Side Chains at a Nanobody Interface with a Prevotellaceae Acetyltransferase

The surface this nanobody covers on a Prevotellaceae acetyltransferase is mostly helical. One stretch offers acidic side chains beside small hydrophobic ones, and a neighbouring stretch offers a tyrosine and exposed backbone. All structures and binding outcomes here are computed, not measured.

Target: MEVKVTVNNDGGTVTAYEEGTQVGQLDFVFMQGGLSIEHTRTFKGHEGKGVAGDLVQAATDYAVDHNLKVRPLCSYAEAWYERHPQYSGMLV

Starting nanobody: QVQLQESGGGLVQAGGSLRLSCAASGNISSILLTGWYRQAPGKEREFVAGILSNGNTSYADSVKGRFTISRDNAKNTVYLQMNSLKPEDTAVYYCAVDLLRTKNYGSRYPYWGQGTQVTVSS

Co-folded model of the target and the binder:
């Protein structure tokens, strides 16, 4: 699985691919001092493969690399941070 | 590839202190997270404390206020200062790192140390 982070002035997306086919997407927006994860989805037919978790992991890695805090607004992202307490210091 | 060497474990009486060290070597330029985890007999491994490349720290609720994680970048070493130790803290403590390679976000290579025993007697 490959994951790409695409950024623009207002936020960005994390996209996941299997063999060149997009299998999921995470949307985030920038805010003061961080990014807010707004929506996380796995495309139909690709559920149960850890795609959503990989998307949140990539957004988190991006945020750490760019010294940004994270607001996990979507319910999947919120649950992911509950399961990954090693990133709790990132939360706003 | 990364090598991790834990040290500082041992036997200590309740109320005492220990400092664990995790020295990293090898291809370490892209460490994103260094964490301490512990596993007591018959229990699953649990997160204890972590420090991110940007300096943010995290602690399990059971250790907040008693344990402090810190990093010495010159020595590529992360420390866990453990104060006010309790018998419940008895476990093997593992250091682990996650690497971020070449801006390939989401690609994880966790490396684990071999563990150091901490035993807290009552």
């Amino acid at each position: 699985m490959e994951v790409k982070v695409t950024v623009n002035n207002d936020g960005g997306t994390v996209t996941a691919y299997e063999e060149g086919t997009q299998v999921g997407q995470l949307d985030f927006v920038f805010m003061q001092g961080g990014l807010s994860i707004e929506h996380t989805r796995t495309f139909k037919g690709h559920e149960g493969k850890g795609v959503a978790g990989d998307l949140v992991q990539a957004a988190t890695d991006y945020a750490v690399d760019h010294n940004l805090k994270v607001r996990p607004l979507c319910s999947y992202a919120e649950a992911w941070y509950e399961r990954h307490p090693q990133y709790s210091g990132m939360l706003v | 590839q990364v090598q991790l060497q834990e040290s500082g474990g041992g036997l200590v009486q309740a109320g005492g202190s220990l400092r664990l060290s995790c020295a990293a070597s090898g291809n370490i330029s892209s460490i994103l997270l260094t964490g301490w985890y512990r596993q007591a007999p018959g229990k699953e491994r649990e997160f204890v404390a972590g420090i991110l490349s940007n300096g943010n720290t995290s602690y399990a609720d059971s250790v907040k206020g008693r344990f402090t994680i810190s990093r010495d970048n010159a020595k590529n070493t992360v420390y866990l200062q453990m104060n006010s130790l309790k018998p419940e803290d008895t476990a093997v403590y593992y250091c682990a790192v996650d690497l971020l390679r070449t801006k390939n976000y989401g690609s994880r290579y966790p490396y684990w140390g071999q563990g150091t025993q901490v035993t807290v007697s009552s």

Numbering is sequential along each chain and follows no antibody scheme. Every mutation is made in the nanobody, and each mutant is compared with the current lead, initially the starting sequence.

We begin with serine 58 to valine, in CDR2. The serine hydrogen-bonds to the backbone of target Gln86, Ser88 and Gly89. Predicted binding is far worse than that of the current lead. No reliable pose emerges, probably because valine is branched and has no hydroxyl to offer that backbone.

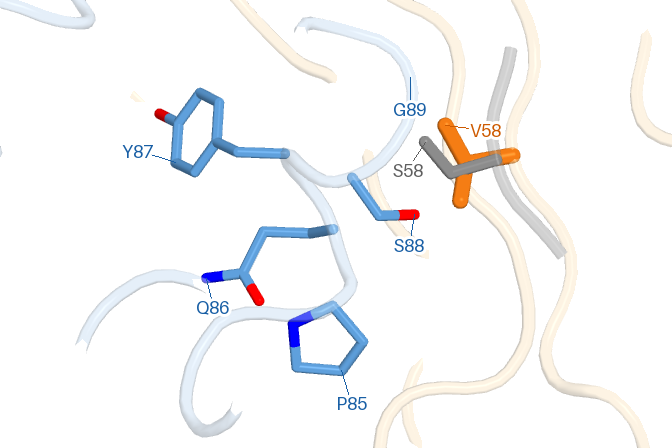
Serine 58 to valine near target Gln86, Ser88 and Gly89, with the old side chain gray, the new orange and the target blue. Throughout, dashed lines are the polar contacts of just the one model drawn; the text counts only contacts that most of the models share.

The next mutant combines leucine 32 to methionine, leucine 52 to arginine and arginine 108 to glycine. Both leucines touch target Val64, while Arg108 forms a salt bridge with target Asp61. The combination is predicted to be highly detrimental. The binder cannot be placed confidently; a charge on the hydrophobic patch is one possible cause among several.

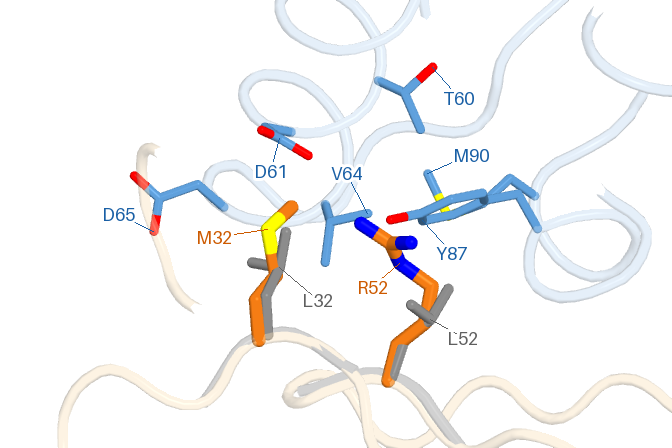
Leucine 52 to arginine and leucine 32 to methionine, overlaid on the earlier pose near target Asp61, Val64 and Met90.

Serine 58 to glutamine with arginine 108 to tyrosine alters both the backbone-binding serine and the partner of target Asp61. With these in place, the modelled binder falls far short of the current lead. Its pose is uncertain. Glutamine may be too long for the serine's niche, though neither mutation is isolated.

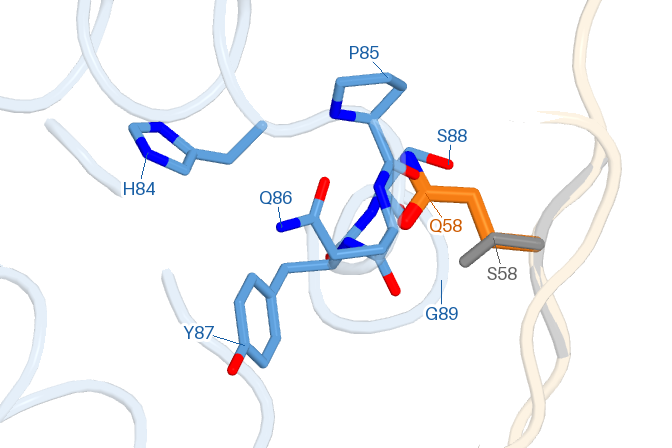
Serine 58 to glutamine, overlaid on the earlier pose near target Gln86, Ser88 and Gly89.

Serine 53 to lysine changes a CDR2 residue that only grazes target Val64. This form is expected to grip less tightly. The lysine gains a salt bridge with target Asp65, so the contacts do not explain the decline. An exposed ion pair may not repay the cost of shedding water.

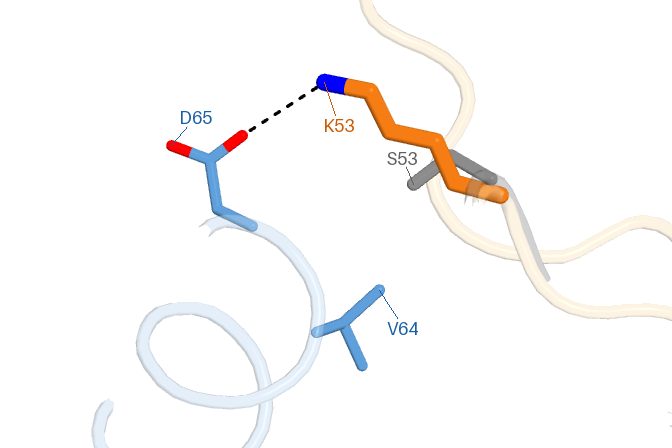
Serine 53 to lysine near target Val64 and Asp65.

Now consider leucine 33 to phenylalanine with arginine 108 to phenylalanine. Leu33, in CDR1, rests on target Gln86; Arg108, in CDR3, touches target Gln57, Asp61 and Tyr87. The result is a tighter predicted binder and becomes the current lead. Phe33 keeps the Gln86 contact, Phe108 makes no steady contact, and nanobody Asn56 gains hydrogen bonds to the backbone of target Gly89 and Met90. Better seating of CDR2 may contribute, but neither mutation alone can be credited.

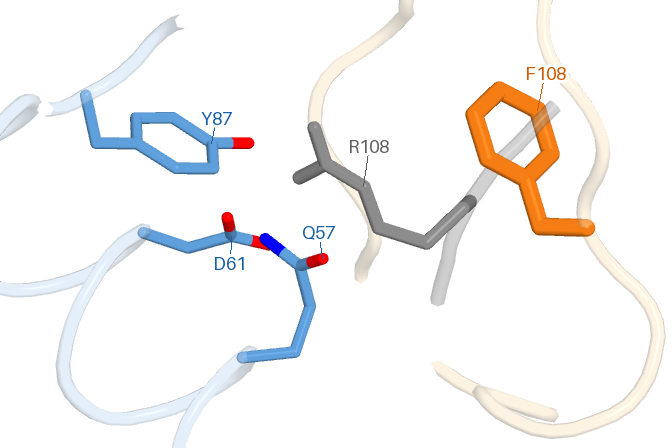
Arginine 108 to phenylalanine near target Gln57, Asp61 and Tyr87.

Phenylalanine 33 to leucine is paired with leucine 100 to arginine. The old residues lie against target Gln86 and Asp61, respectively. Computed binding is worse than that of the current lead. Arg100 pairs with target Asp65, but nanobody Arg101 loses its salt bridge to Asp61 and Asn56 its bond to Met90. The exchange seems unprofitable, although losing the ring may also matter.

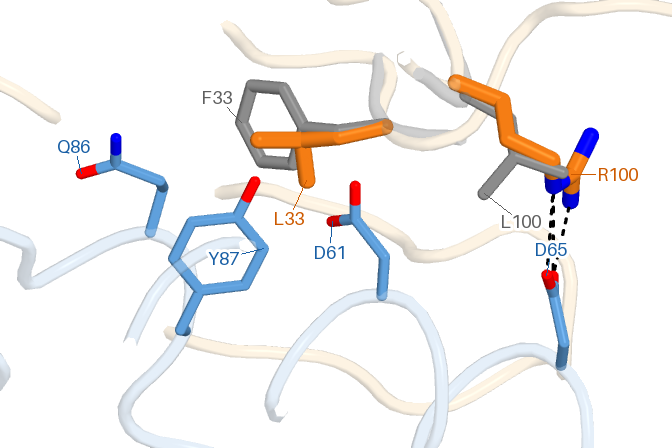
Leucine 100 to arginine and phenylalanine 33 to leucine near target Asp61, Asp65 and Gln86.

Leucine 52 to valine and tyrosine 105 to phenylalanine trim two side chains. Leu52 covers target Val64 and Tyr87, while Tyr105 meets target Val3, Asp54, Gln57 and Ala58. The pair is predicted to harm binding severely. No dependable pose remains. Valine may be too short to cover the patch, but the two effects cannot be separated.

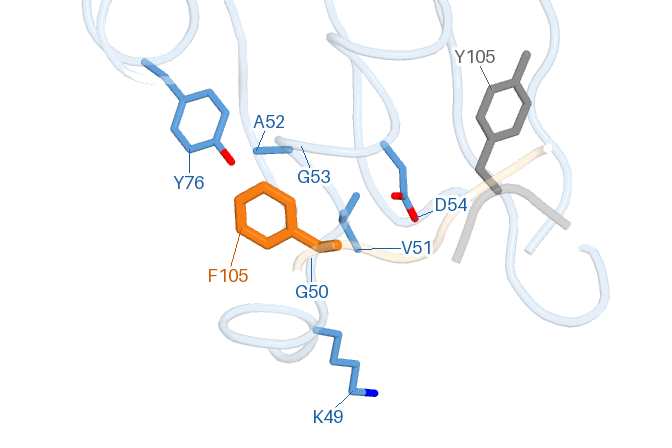
Tyrosine 105 to phenylalanine, overlaid on the earlier pose near target Gly53 and Asp54.

Arginine 101 to tyrosine replaces a CDR3 residue that touches target Gln57 and forms a salt bridge with Asp61. In the model, this mutant greatly underperforms the current lead. Its placement is unreliable, perhaps because this lead, lacking Arg108, depends on Arg101 to engage the aspartate.

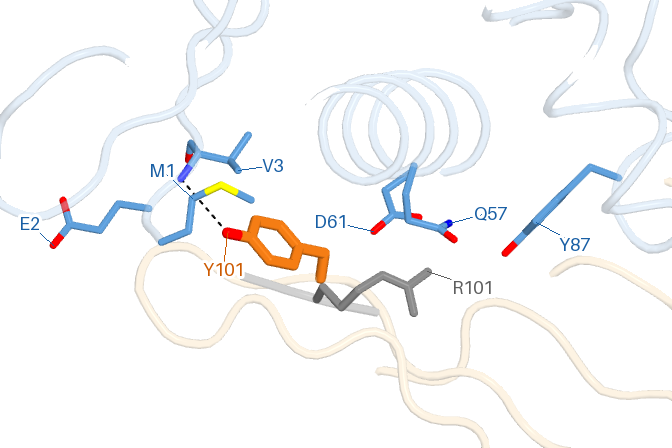
Arginine 101 to tyrosine near target Gln57, Asp61 and Tyr87.

Phenylalanine 33 to tyrosine adds a hydroxyl to the ring lying on target Gln86. The predicted grip is far weaker. No trustworthy pose is available to show why; the hydroxyl may lack room or a bonding partner.

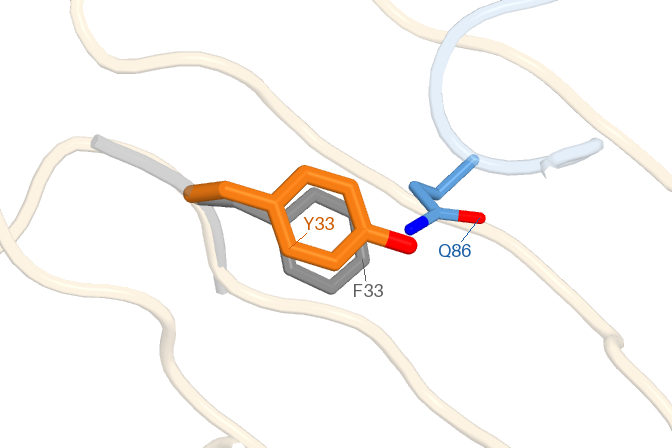
Phenylalanine 33 to tyrosine, overlaid on the earlier pose beside target Gln86.

Phenylalanine 108 to histidine changes a residue with no lasting target contact. The mutant is computed to be a tighter binder and becomes the current lead. His108 touches target Gln57 and hydrogen-bonds to Asp61, as nanobody Arg101 releases both. Nanobody Tyr105 also settles against target Val5, Asp61 and Tyr62. A compact ring able to donate a hydrogen bond apparently suits this acidic spot.

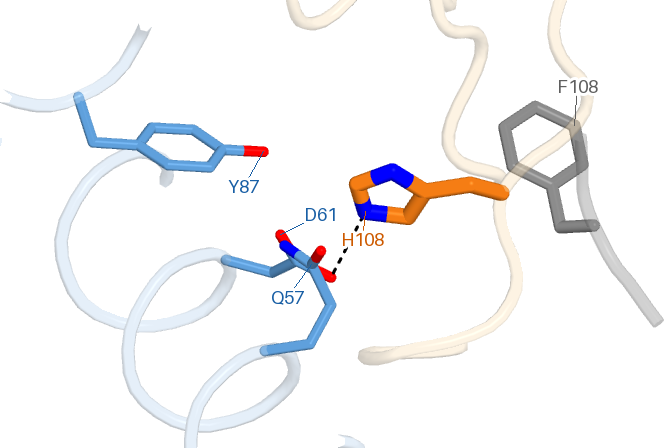
Phenylalanine 108 to histidine near target Gln57, Asp61 and Tyr87, with the old binder overlaid on the new pose.

Serine 58 to arginine again replaces the partner of the target backbone at Gln86, Ser88 and Gly89. Predicted binding is much worse than that of the current lead. The pose is unresolved. Arginine donates hydrogen bonds readily, but is probably too large for so close an approach.

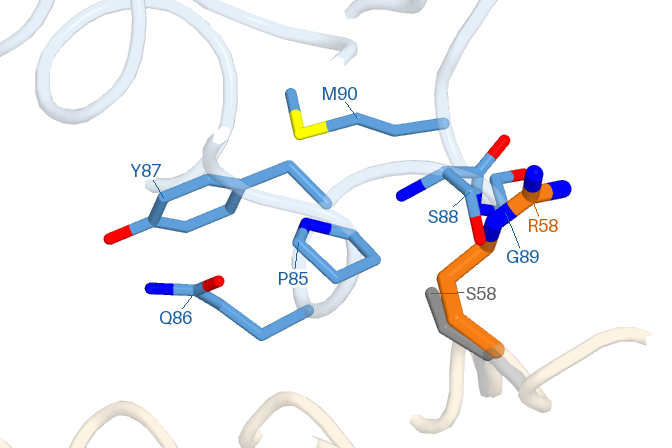
Serine 58 to arginine, overlaid on the earlier pose near target Gln86, Ser88 and Gly89.

Another mutant carries leucine 32 to phenylalanine, aspartate 98 to glutamate and proline 110 to asparagine. Leu32 touches target Val64; the other two, in CDR3, make no steady contact. The set is predicted to benefit binding, and all three are carried forward. Phe32 spans target Asp61, Val64 and Tyr87, Glu98 hydrogen-bonds to target Gln86 and Tyr87, and Asn110 stays out of contact. Greater reach at positions 32 and 98 plausibly helps, though individual contributions are unknown.

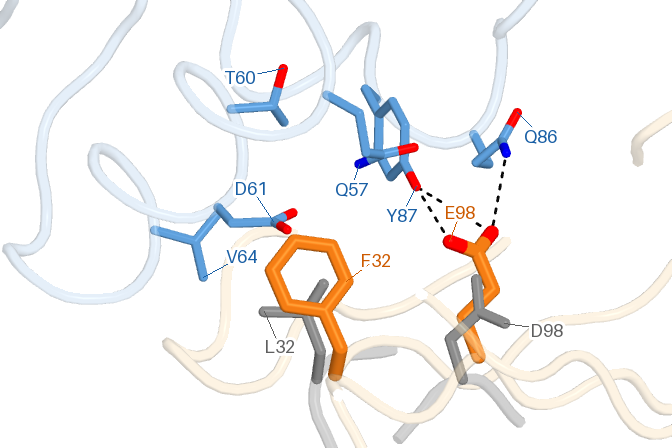
Leucine 32 to phenylalanine and aspartate 98 to glutamate near target Asp61, Val64, Gln86 and Tyr87.

Serine 58 to glycine comes next, with glycine 106 to asparagine and serine 107 to threonine. Ser58 holds the target backbone, Gly106 bonds through its own backbone to target Asp61, and Ser107 brushes that aspartate. The modelled binder falls well below the current lead. Asn106 keeps the bond and adds packing, but Gly58 only skims the target and nanobody Asn56 loses both backbone bonds. A loosened CDR2 is a likely cause.

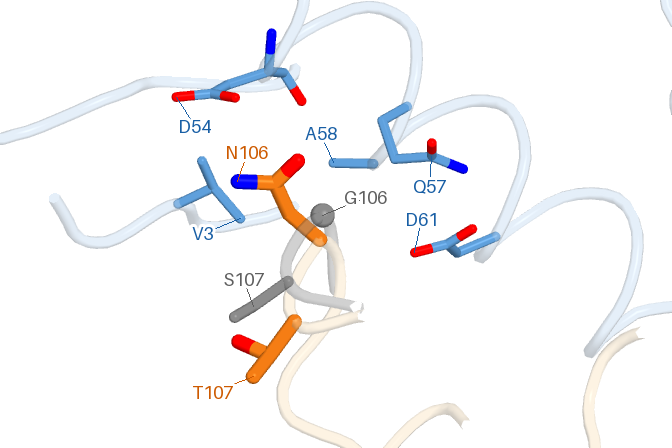
Glycine 106 to asparagine and serine 107 to threonine near target Asp54, Gln57, Ala58 and Asp61.

Phenylalanine 32 to tyrosine is combined with leucine 52 to valine and glycine 106 to proline. The first two residues share target Val64 and Tyr87, and the glycine bonds to target Asp61. This form is expected to grip far less tightly. Tyr32 gains a bond to Asp61, but Val52 loses target Val64 and Met90, and proline, lacking an amide hydrogen, gives up the backbone bond. Either loss could contribute.

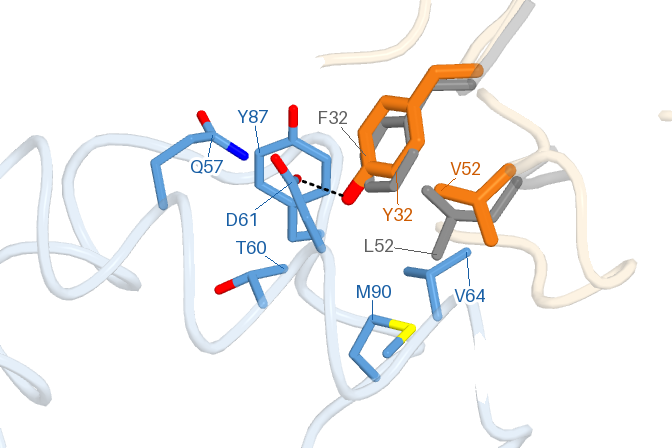
Phenylalanine 32 to tyrosine and leucine 52 to valine near target Asp61, Val64, Tyr87 and Met90.

Consider phenylalanine 32 to leucine, phenylalanine 33 to threonine and tyrosine 105 to phenylalanine. The CDR1 rings cover target Asp61, Val64, Gln86 and Tyr87, while Tyr105 lies along the helix and hydrogen-bonds to target Asp65. The result is a looser predicted binder. Leu32 scarcely reaches the target, Thr33 trades Gln86 for Tyr87, and Phe105 retains most packing without the hydrogen bond. Reduced CDR1 coverage may be responsible.

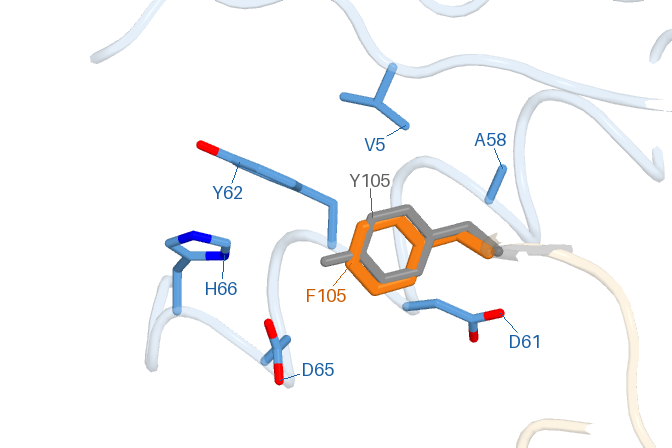
Tyrosine 105 to phenylalanine near target Ala58, Asp61, Tyr62 and Asp65.

Threonine 57 to serine accompanies glycine 106 to serine. Thr57 grazes target Gly89, and Gly106 bonds to target Asp61. Computed binding is on par with that of the current lead, which is retained. Ser106 preserves that bond and adds one to the backbone of target Asp54, while nanobody Asn56 loses its bond to Met90. Gain and loss may cancel.

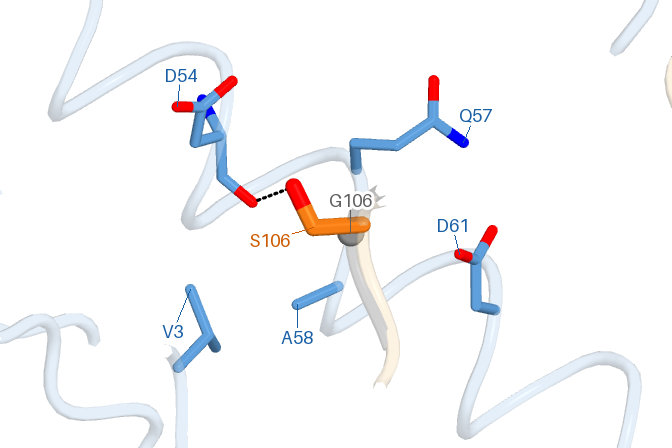
Glycine 106 to serine near target Asp54, Ala58 and Asp61.

Tyrosine 105 to glutamine removes a ring touching target Val5, Ala58, Asp61, Tyr62 and Asp65. The mutation is predicted to be roughly neutral and is not kept. Gln105 only brushes target Met1 and Val3, and nanobody Gly106 loses its bond to Asp61. A new bond from nanobody Asn54 to the backbone of target Val64 may compensate, but the contacts do not fully explain this tolerance.

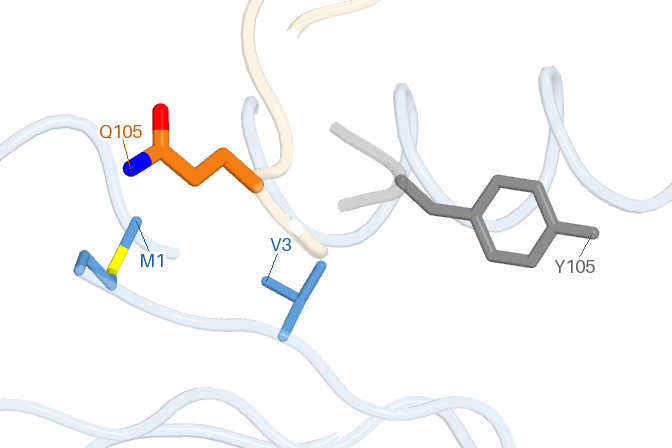
Tyrosine 105 to glutamine near target Met1 and Val3, with the old binder overlaid on the new pose.

Asparagine 54 to isoleucine changes a CDR2 residue that rests on target Val64 and hydrogen-bonds to Asn67. The modelled mutant trails the current lead by a wide margin. Isoleucine keeps the packing but loses the bond, and nanobody Asn56 releases target Met90. The amide probably helps position the loop.

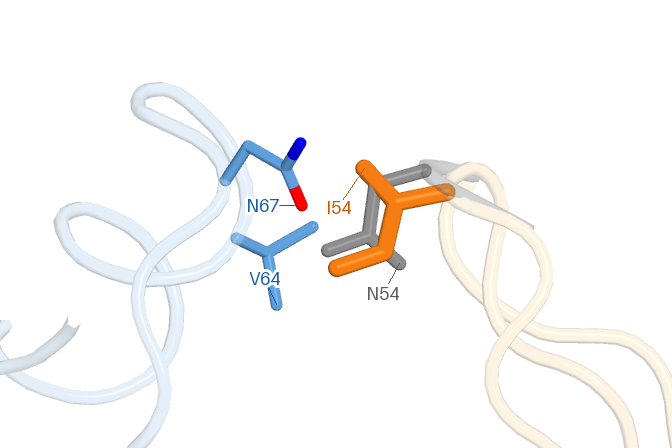
Asparagine 54 to isoleucine near target Val64 and Asn67.

The best design overall carries the new residues Phe32, Phe33, Glu98, His108 and Asn110. It has a confidently modelled interface and is predicted to bind far better than the start.

Final nanobody: QVQLQESGGGLVQAGGSLRLSCAASGNISSIFFTGWYRQAPGKEREFVAGILSNGNTSYADSVKGRFTISRDNAKNTVYLQMNSLKPEDTAVYYCAVELLRTKNYGSHYNYWGQGTQVTVSS

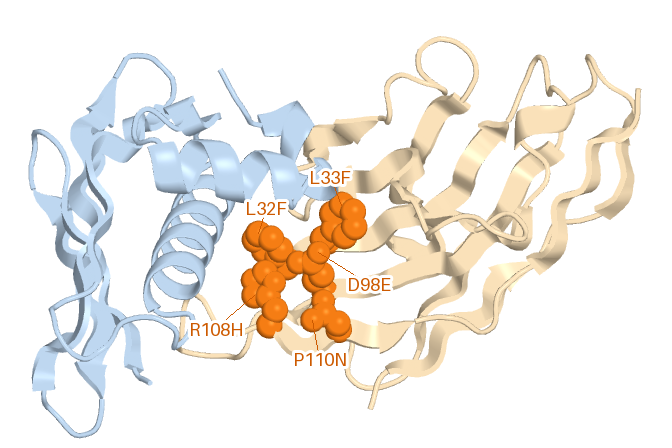
The final complex, with the target pale blue, the nanobody pale orange and mutated side chains as orange spheres.

Against this target, the predictions favor a CDR2 with short polar side chains: Ser58 against the backbone of target Gln86, Ser88 and Gly89, Asn56 against Gly89 and Met90, and Asn54 against Asn67. They favor hydrophobic cover of target Val64 and Tyr87 by Phe32 and Leu52, with Phe33 and framework Phe47 on target Gln86. In CDR3, the preferred design uses Glu98 to reach target Gln86 and Tyr87, and His108 and the backbone at position 106 to hydrogen-bond to target Asp61. Tyr105 makes broad contact, yet glutamine serves about as well.

The predictions argue against replacing Ser58, putting tyrosine at 33 or isoleucine at 54, and removing a partner of target Asp61 without supplying another. Shortening Leu52 and placing proline at 106 are also suspect, though tested only in combinations. Neither mutant that adds a salt bridge to target Asp65 improves predicted binding.